# A Minibinder for the TilS Substrate-Binding Domain-Containing Protein

The target is the TilS substrate-binding domain-containing protein from Micrococcales incertae sedis.

Target sequence: MLDVGALADAPRALRTRALRSAATRAGSVPGALSAAHAEALDALVTRWHGQGPVHLPGPVLGSRECGRLVLRAVGAARTPSPGSDPAPHP

Starting binder sequence: MSIEEMDRALERIIEALIQGRASRDQIVLGNFIAMVLDGEATERSVEEARRYLEDPEKLRIHVAVVRRWREAGGDIAEEYREWARRNLPQ

Backbone model:
């Protein structure tokens, strides 16, 4: 678990590298982490709106829990079913 | 200072940041190293980091990183080089 306050207060260049390092430590594949993955992970820290978990290559799941950033390696059994496709919210 | 030495210094700072124990000088230095490694450092970045660093040991690391950045094509004012020669041991 990572301290969101410390990360949010860190300057961007350092924060971005810390987030990529944390994802790699959790089992993410460094060469497969795109800019879009990094931006989504950063949003959990700097632009939190209650959004759902971020899916990273590895697979690794990044989520915000009680003011902490949590990165967890996930098994293959967590593959979403087709019936869970997002539909426009009413 | 080599790319590998910069990577190791940055990883130590990232570890401290993730654990919520990074000092102010570690955050300033780590951000500057990250900017140099990302190719985003500028003369302004150099001066801002120099101004905020108070620990002489971290200032020595800063000067070593600036020398590496300049060797890679970074452009720095002669006044900075003169300051470093006068104020920091070789």
């Amino acid at each position: 678990m990572l301290d969101v306050g410390a990360l949010a207060d860190a300057p961007r260049a350092l924060r971005t590298r810390a987030l990529r390092s944390a994802a790699t430590r959790a089992g993410s594949v460094p060469g497969a982490l795109s800019a879009a993955h990094a931006e989504a992970l950063d949003a959990l820290v700097t632009r939190w709106h209650g959004q759902g978990p971020v899916h990273l290559p590895g697979p690794v799941l990044g989520s915000r829990e009680c003011g902490r950033l949590v990165l967890r390696a996930v098994g293959a059994a967590r593959t979403p079913s087709p019936g869970s496709d997002p539909a426009p919210h009413p | 200072m080599s790319i590998e030495e910069m990577d190791r210094a940055l990883e130590r700072i990232i570890e401290a940041l993730i654990q919520g124990r990074a000092s102010r000088d570690q955050i300033v230095l780590g951000n500057f190293i990250a900017m140099v490694l990302d190719g985003e450092a500028t003369e302004r970045s150099v001066e801002e980091a120099r101004r905020y660093l108070e620990d002489p040991e971290k200032l020595r690391i800063h000067v070593a990183v600036v020398r590496r950045w300049r060797e890679a094509g970074g452009d720095i004012a002669e006044e900075y080089r003169e300051w470093a020669r006068r104020n920091l041991p070789q």

Every structure and every outcome here is a model's computed prediction; no binding has been measured.

## Helix 2 beside the target's Ala13 and Arg17

What happens when the binder's second helix takes Ala34Lys/Asp38Glu?

The pair falls far behind the baseline, here the starting design, in the prediction. In the baseline, Ala34 packs against the target's Ala13 and Arg17, while Asp38 forms a salt bridge with the same Arg17. With both edits in place, the model no longer settles on a reliable arrangement, so there are no new contacts to read. Size may be part of the reason, since Lys is far bulkier than Ala, but the step doesn't separate the two edits. The baseline stays as it was.

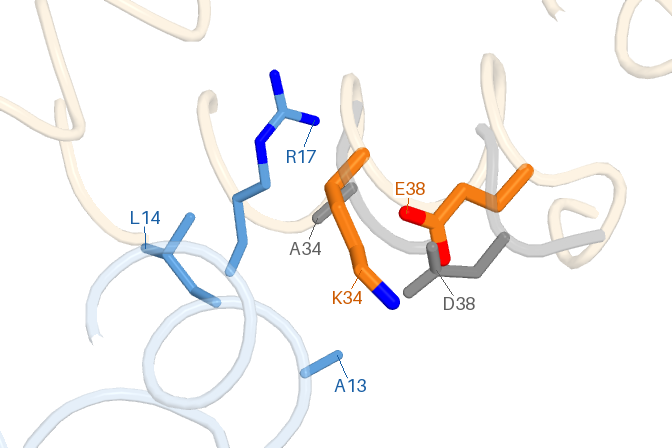
Close-up of Ala34Lys/Asp38Glu with the target's Ala13, Arg17 and Leu14; the old side chains are gray, the new ones orange and the target's residues blue. Here and below, any dashes link polar atoms that lie close in one sampled model; some don't hold up in repeat predictions, and the text doesn't count them.

Can larger aromatic side chains serve on the same helix, as in Asn31Tyr/Met35Trp?

Predicted affinity decreases sharply. Asn31 starts out resting on the target's Pro11, with its side chain hydrogen-bonded to the backbone of Ala13 and Leu14. Tyr31 keeps Pro11 but loses both hydrogen bonds. Met35 only grazes the target's Ala13, and Trp35 finds no lasting partner. Elsewhere, the binder's Leu10 gains contact with Arg17, but Glu11 gives up its salt bridge with Arg25 and Ile27 lets go of Leu14. The lost polar links are a plausible cause, though the edits were made together. The baseline is unchanged.

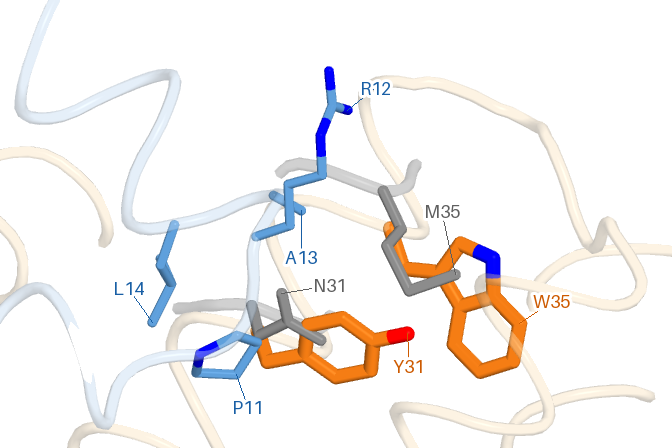
Close-up of Asn31Tyr/Met35Trp with the target's Pro11, Arg12, Ala13 and Leu14.

## Helix 1 along the target's nonpolar face

How does the design respond to Leu17Gly in helix 1 together with Leu37Met in helix 2?

It underperforms the baseline in silico by a wide margin. Leu17 had been packing on four target residues, Ala6, Leu7, Ala10 and Leu14, and Leu37 on the target's Arg17. The edited design yields no dependable pose, so its contacts can't be compared. Gly has no side chain to offer those four residues, which probably hurts; Leu37Met, a swap between two nonpolar residues, can't be judged separately. The baseline carries on unedited.

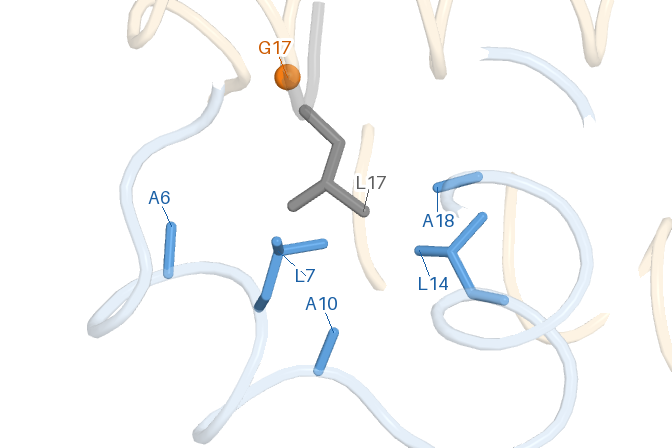
Close-up of Leu17Gly with the target's Ala6, Leu7, Ala10, Leu14 and Ala18.

What does Ile18Leu do in helix 1 when Ala64Glu is added in helix 4?

This pair comes out ahead in the prediction. Ile18 touches only the target's Leu2, whereas Leu18 reaches Leu2, Ala18 and Ala22. Residue 64 has no steady contact with the target before or after. The binder's Tyr52 now packs on Pro11, and its side chain hydrogen-bonds to the backbone of Asp9, while Glu11 loses its salt bridge with Arg25. The wider nonpolar contact may help, but the credit can't be divided between the edits. Both are carried forward, so the baseline now has Leu18 and Glu64.

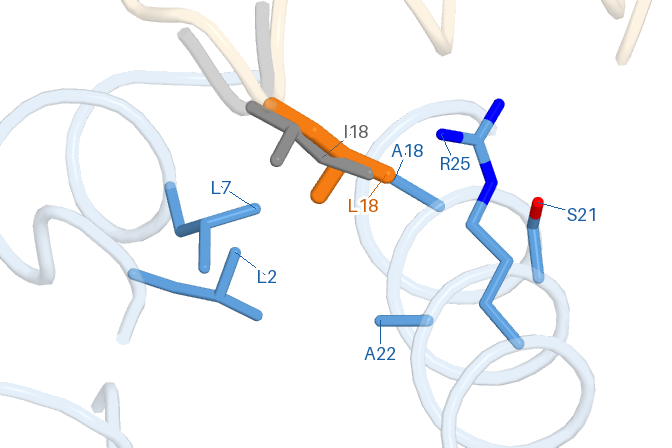
Close-up of Ile18Leu with the target's Leu2, Leu7, Ala18, Ser21, Ala22 and Arg25.

Is there room for two aromatic rings, one on each helix, with Leu17Tyr/Ile27Phe?

The edited design trails the baseline by a large predicted margin. Before the change, Leu17 covers the target's Ala6, Leu7, Ala10 and Leu14, and Ile27 packs on Pro11 and Leu14. Afterwards, the prediction gives no trustworthy placement and so no contacts to compare. Both new side chains are larger than the old ones, and crowding is a reasonable guess, but neither edit is tested alone. The baseline keeps Leu17 and Ile27.

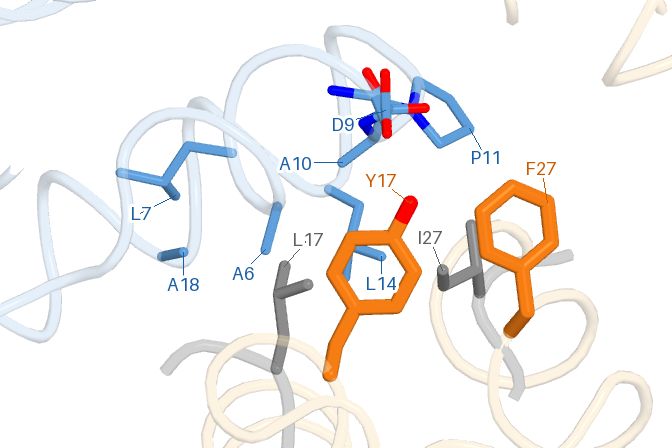
Close-up of Leu17Tyr/Ile27Phe with the target's Ala6, Leu7, Asp9, Ala10, Pro11, Leu14 and Ala18.

## Across Pro11, Leu14 and Arg17

What if helix 2 exchanges a polar residue for a nonpolar one and the reverse, through Asn31Ile/Leu37Asp?

Predicted affinity drops a long way. Ile31 still packs on the target's Pro11, as Asn31 did, and Asp37 replaces Leu37's packing on Arg17 with a salt bridge to it. Around them, Ile14 gains Leu14, Ala34 trades Ala13 for Arg17, and the side chain of Glu48 hydrogen-bonds to the backbone of Arg12. Leu17 loses the target's Ala6, and Leu18 loses Ala22. The contacts don't account for so large a fall, though they do show that an added salt bridge is no guarantee of a better prediction. The baseline remains.

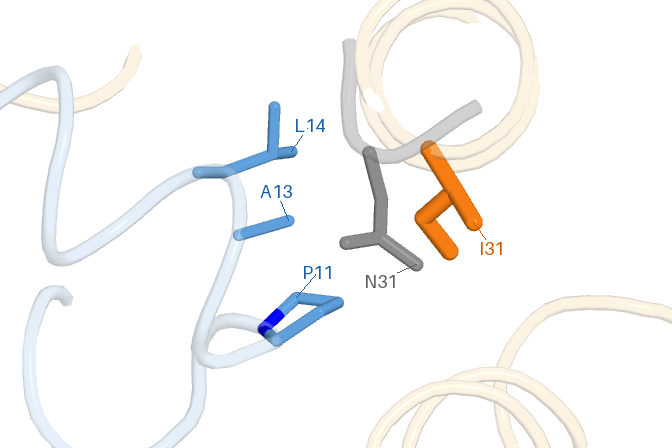
Close-up of Asn31Ile with the target's Pro11, Ala13 and Leu14.

Do neighboring positions in helix 1 tolerate Leu17Phe/Leu18Ile?

They do: the result is practically level with the baseline in silico. Phe17 keeps the target's Ala6, Leu7 and Ala10, exchanging Leu14 for Ala18. Ile18 retains Leu2 but drops Ala18 and Ala22. Meanwhile, the side chain of Asn31 gains a hydrogen bond to the backbone of Ala13. Since Phe is nonpolar like Leu, it plausibly suits the same surface. With no clear gain, neither edit is adopted.

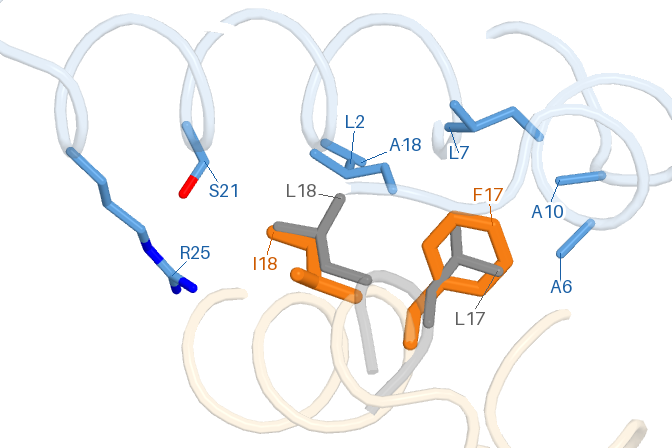
Close-up of Leu17Phe/Leu18Ile with the target's Leu2, Ala6, Leu7, Ala10, Ala18, Ser21 and Arg25.

And if the ring at position 17 carries a hydroxyl, in Leu17Tyr/Asn31Ile?

The design comes out behind in the prediction. Tyr17 packs on the target's Ala6 and Ala10, and its side chain hydrogen-bonds to the backbone of both, but Leu17's contacts with Leu7 and Leu14 disappear. Ile31 holds on to Pro11. New links form from Asp7 to Arg17, a salt bridge, and from the side chain of Glu48 to the backbone of Arg12. Against that, Leu18 loses Leu2 and Ala22, and Ile27 loses Leu14. The thinner nonpolar contact may outweigh the polar gains, with the blame shared between the edits. The baseline is kept.

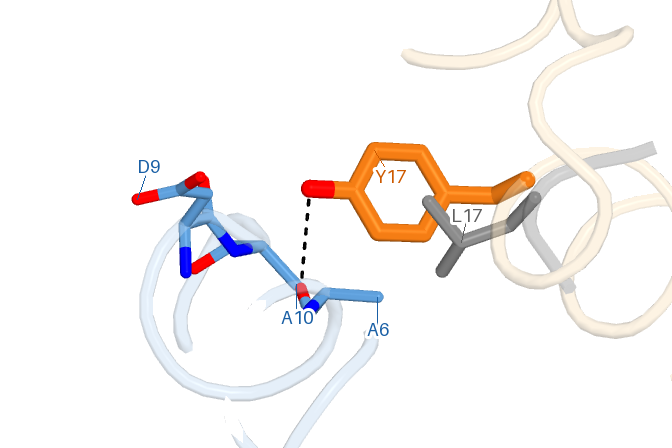
Close-up of Leu17Tyr, with the old binder laid onto the new pose, and the target's Ala6, Asp9 and Ala10.

## Charges near Arg17 and Arg25

Can a negative charge move from one helix to the other, with Glu15Ala in helix 1 and Ala34Asp in helix 2?

The move underperforms the baseline in silico. Residue 15 makes only marginal contact with the target's Arg25, whether Glu or Ala. Asp34 forms a salt bridge with Arg17 and packs on it, but the old contact between Ala34 and Ala13 is gone. Leu18 picks up Leu7, while Ile27 loses Leu14 and Leu37 loses Arg17. The new charge pair seems not to repay the packing lost around it, though the step can't assign the loss to one edit. The baseline stands.

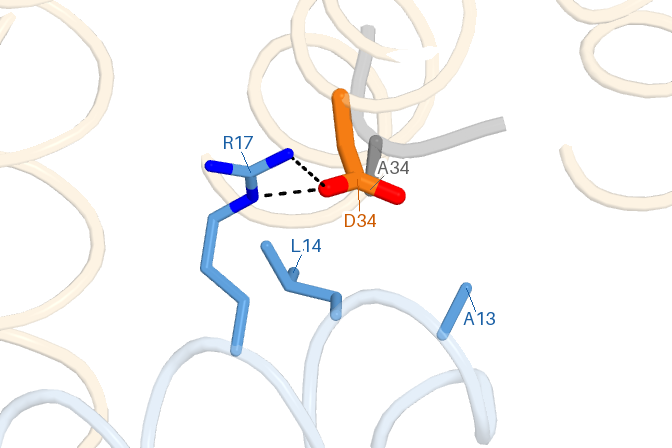
Close-up of Ala34Asp with the target's Ala13, Leu14 and Arg17.

What follows from Leu10Ile/Leu18Arg, which puts a positive charge on helix 1?

Predicted affinity decreases. Leu10 had packed on the target's Arg17; Ile10 packs on Leu14 instead. Arg18 keeps Leu2 but gives up Ala18 and Ala22, and it lies against Arg25. Two positive charges so close together should repel, a likely contributor to the result, although Leu10Ile may also matter. Neither edit enters the baseline.

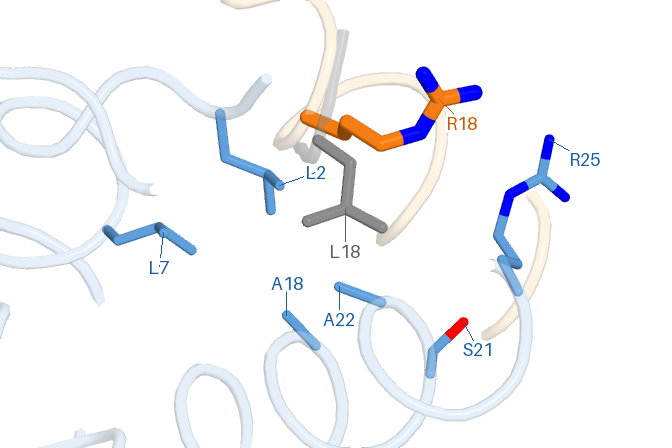
Close-up of Leu18Arg with the target's Leu2, Leu7, Ala18, Ser21, Ala22 and Arg25.

## Positions 17 and 27 around Asp9

Will other branched nonpolar side chains do in helix 1, as in Leu10Val/Leu17Ile?

Here the edited design lands behind the baseline in the prediction. Val10 merely skims the target's Leu14 and Arg17, where Leu10 packed on Arg17. Ile17 keeps only Ala6 of the four residues that Leu17 covered. Asn31 gains packing on Leu14, just as Ile27 loses it. Reduced nonpolar contact is the simplest reading, and both edits may contribute. Leu10 and Leu17 stay in the baseline.

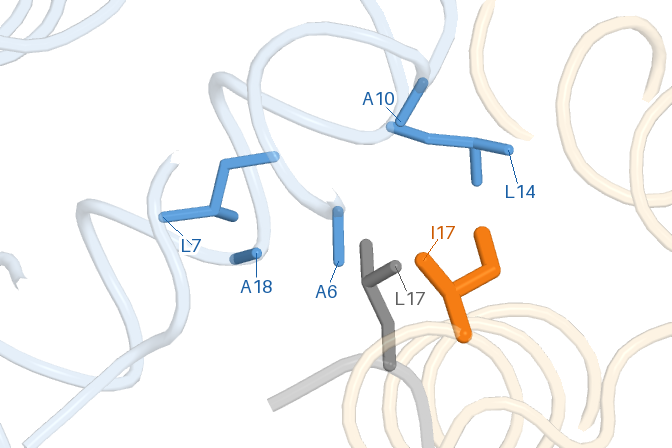
Close-up of Leu17Ile with the target's Ala6, Leu7, Ala10, Leu14 and Ala18.

Could a positive charge in helix 1 make use of the target's Asp9, with Leu17Lys alongside Glu48Val in helix 3?

Asp9 is reached, yet the pair falls far short of the baseline in silico. Lys17 forms the salt bridge and packs on Ala6 and Ala10, but Leu7 and Leu14 are lost. Glu48 had only brushed Pro11, and Val48 has no steady contact. Asn31 gains a side-chain hydrogen bond to the backbone of Ala13, and Leu18 swaps Ala22 for Leu7. Ile27 loses Leu14, and Tyr52 loses its hydrogen bond to the backbone of Asp9. A charge probably sits poorly among these nonpolar residues, though Glu48Val is not ruled out as a factor. The baseline doesn't change.

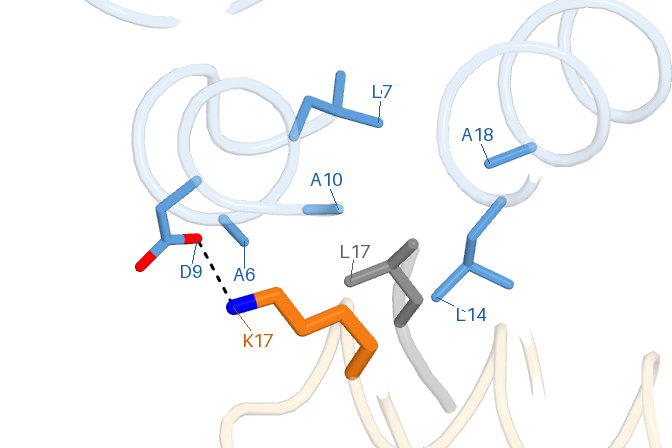
Close-up of Leu17Lys with the target's Ala6, Leu7, Asp9, Ala10, Leu14 and Ala18.

What if the positive charge comes from helix 2 instead, with Leu18Ile/Ile27Lys?

This combination outperforms the baseline in silico by a wide margin. Lys27 forms a salt bridge with the target's Asp9 and still packs on Leu14, giving up Ile27's contact with Pro11. Ile18 keeps Leu2 and Ala22 but not Ala18. The side chain of Asn31 gains a hydrogen bond to the backbone of Ala13, while Leu17 loses Ala6, Leu37 loses Arg17 and Tyr52 loses the backbone of Asp9. The pairing of opposite charges is a likely help, but the edits were not tested apart. Both join the baseline, which now has Ile18, Lys27 and Glu64.

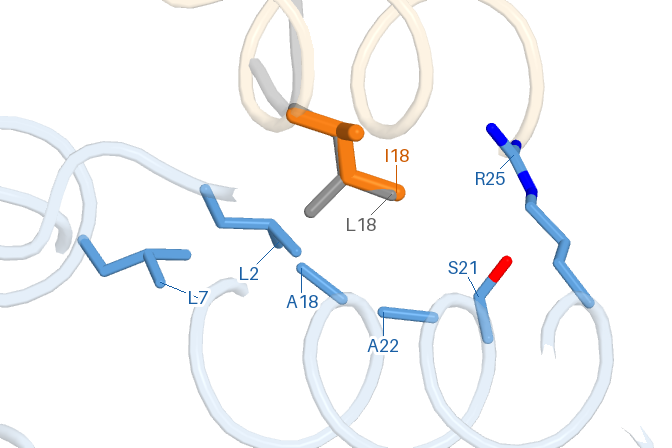
Close-up of Leu18Ile with the target's Leu2, Leu7, Ala18, Ser21, Ala22 and Arg25.

## Helix 1 from Arg17 to Arg25, and back to Ala34

Does Arg25 accept a nonpolar partner, in Glu15Leu with Gln90Lys at the binder's tail?

Predicted affinity falls steeply. Glu15 holds the target's Arg25 in a salt bridge; Leu15 packs on Arg25 but can't pair with its charge. Gln90 only brushes Pro30 and Gly31, and Lys90 has no steady contact. Loss of the charge pair is the likelier cause, without being isolated. The baseline retains Glu15 and Gln90.

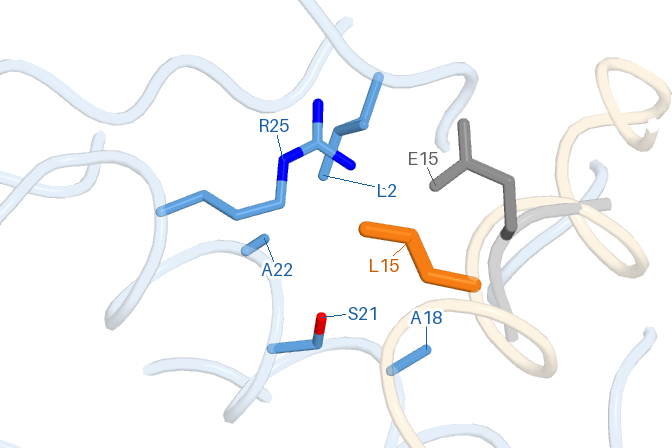
Close-up of Glu15Leu with the target's Leu2, Ala18, Ser21, Ala22 and Arg25.

What becomes of helix 1 with Ile14Asp/Ile18Met?

It comes out far behind in the prediction. Ile14 packs on the target's Arg17 and Ala18; Asp14 keeps Ala18 and forms a salt bridge with Arg17. Met18 holds the same two residues as Ile18, Leu2 and Ala22, and Leu17 gains Ala6. However, two salt bridges vanish: Lys27 with Asp9, and Asp38 with Arg17. The new charge appears to displace existing pairs rather than add to them. The baseline is retained.

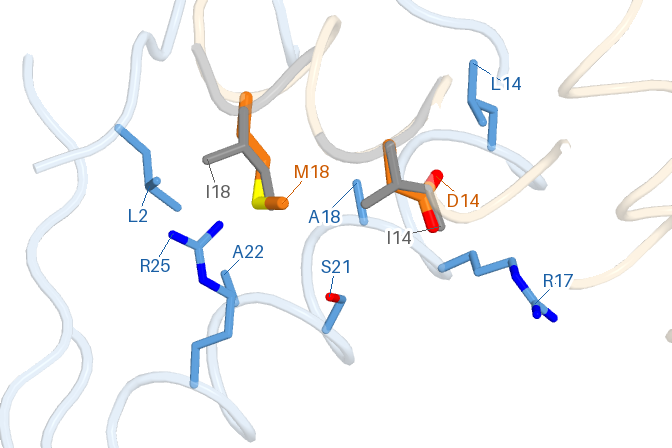
Close-up of Ile14Asp/Ile18Met with the target's Leu2, Leu14, Arg17, Ala18, Ser21, Ala22 and Arg25.

Does helix 2 gain from a longer nonpolar side chain at 34 and a shorter one at 37, through Ala34Met/Leu37Val?

It doesn't; the predicted loss is large. Met34 packs on the target's Leu14 and Arg17 but leaves Ala13, which Ala34 had touched. Leu37 only skirted Arg17, and Val37 has no lasting contact. Glu11 gains a salt bridge with Arg17, and Ile18 gains Ala18. Leu10 loses Arg17, and Lys27 loses both Asp9 and Leu14. Met's extra bulk may disturb the fit, though Leu37Val is part of the same step. The baseline holds.

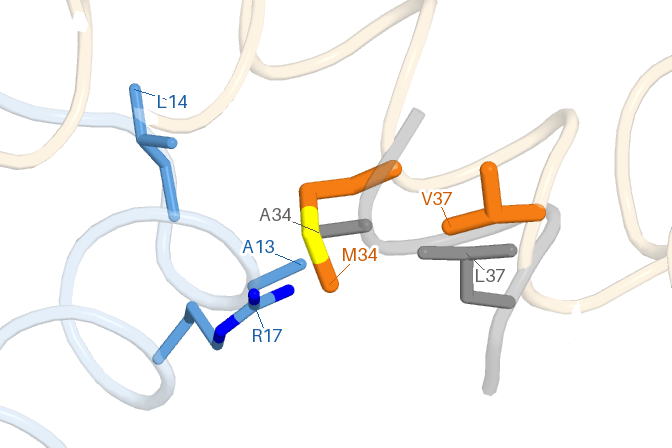
Close-up of Ala34Met/Leu37Val with the target's Ala13, Leu14 and Arg17.

## What this target wants from a binder

Which design finishes as the overall best? It is the one carrying Ile27Lys and Ala64Glu, with position 18 back to its original Ile, and it is predicted to do far better than the start.

Final binder sequence: MSIEEMDRALERIIEALIQGRASRDQKVLGNFIAMVLDGEATERSVEEARRYLEDPEKLRIHVEVVRRWREAGGDIAEEYREWARRNLPQ

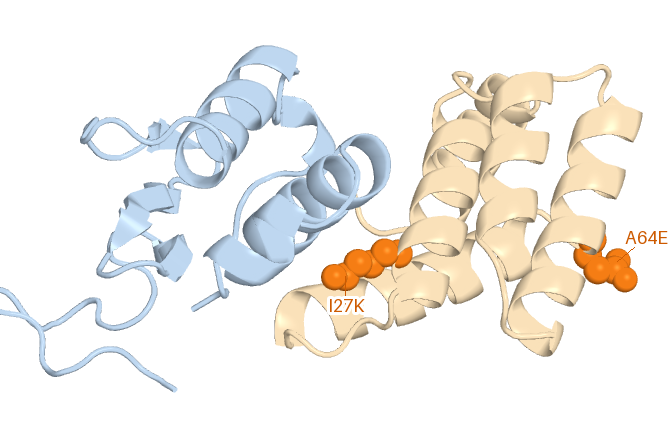
The whole final complex, with the target pale blue, the binder pale orange and the side chains that differ from the start as orange spheres.

What do the predictions favor? At position 17, a nonpolar side chain: Leu serves well against the target's Leu7, Ala10 and Leu14, and Phe holds level, while the steps with Gly, Tyr, Ile or Lys all lose ground. Position 18 also favors a nonpolar residue beside Leu2. Ile and Leu both appear in successful designs, and Arg, near Arg25, is best avoided.

Where do charges belong? Lys27 suits Asp9, and its arrival coincides with the largest predicted gain. Glu15 suits Arg25, and Asp38 suits Arg17. Yet new charges at 14, 17, 34 and 37 form salt bridges in designs that still fall behind, so a charge pair pays only where it leaves the surrounding contacts intact.

What else deserves protection? Small Ala34 fits beside Ala13, and the steps bringing Lys, Asp or Met there all lose. Asn31 can pack on Pro11 and hydrogen-bond to the backbone of Ala13 and Leu14; neither Tyr nor Ile appears in a design that gains. Because the edits came in pairs, these are leanings rather than proofs, and Ala64Glu, far from any steady target contact, remains unexplained.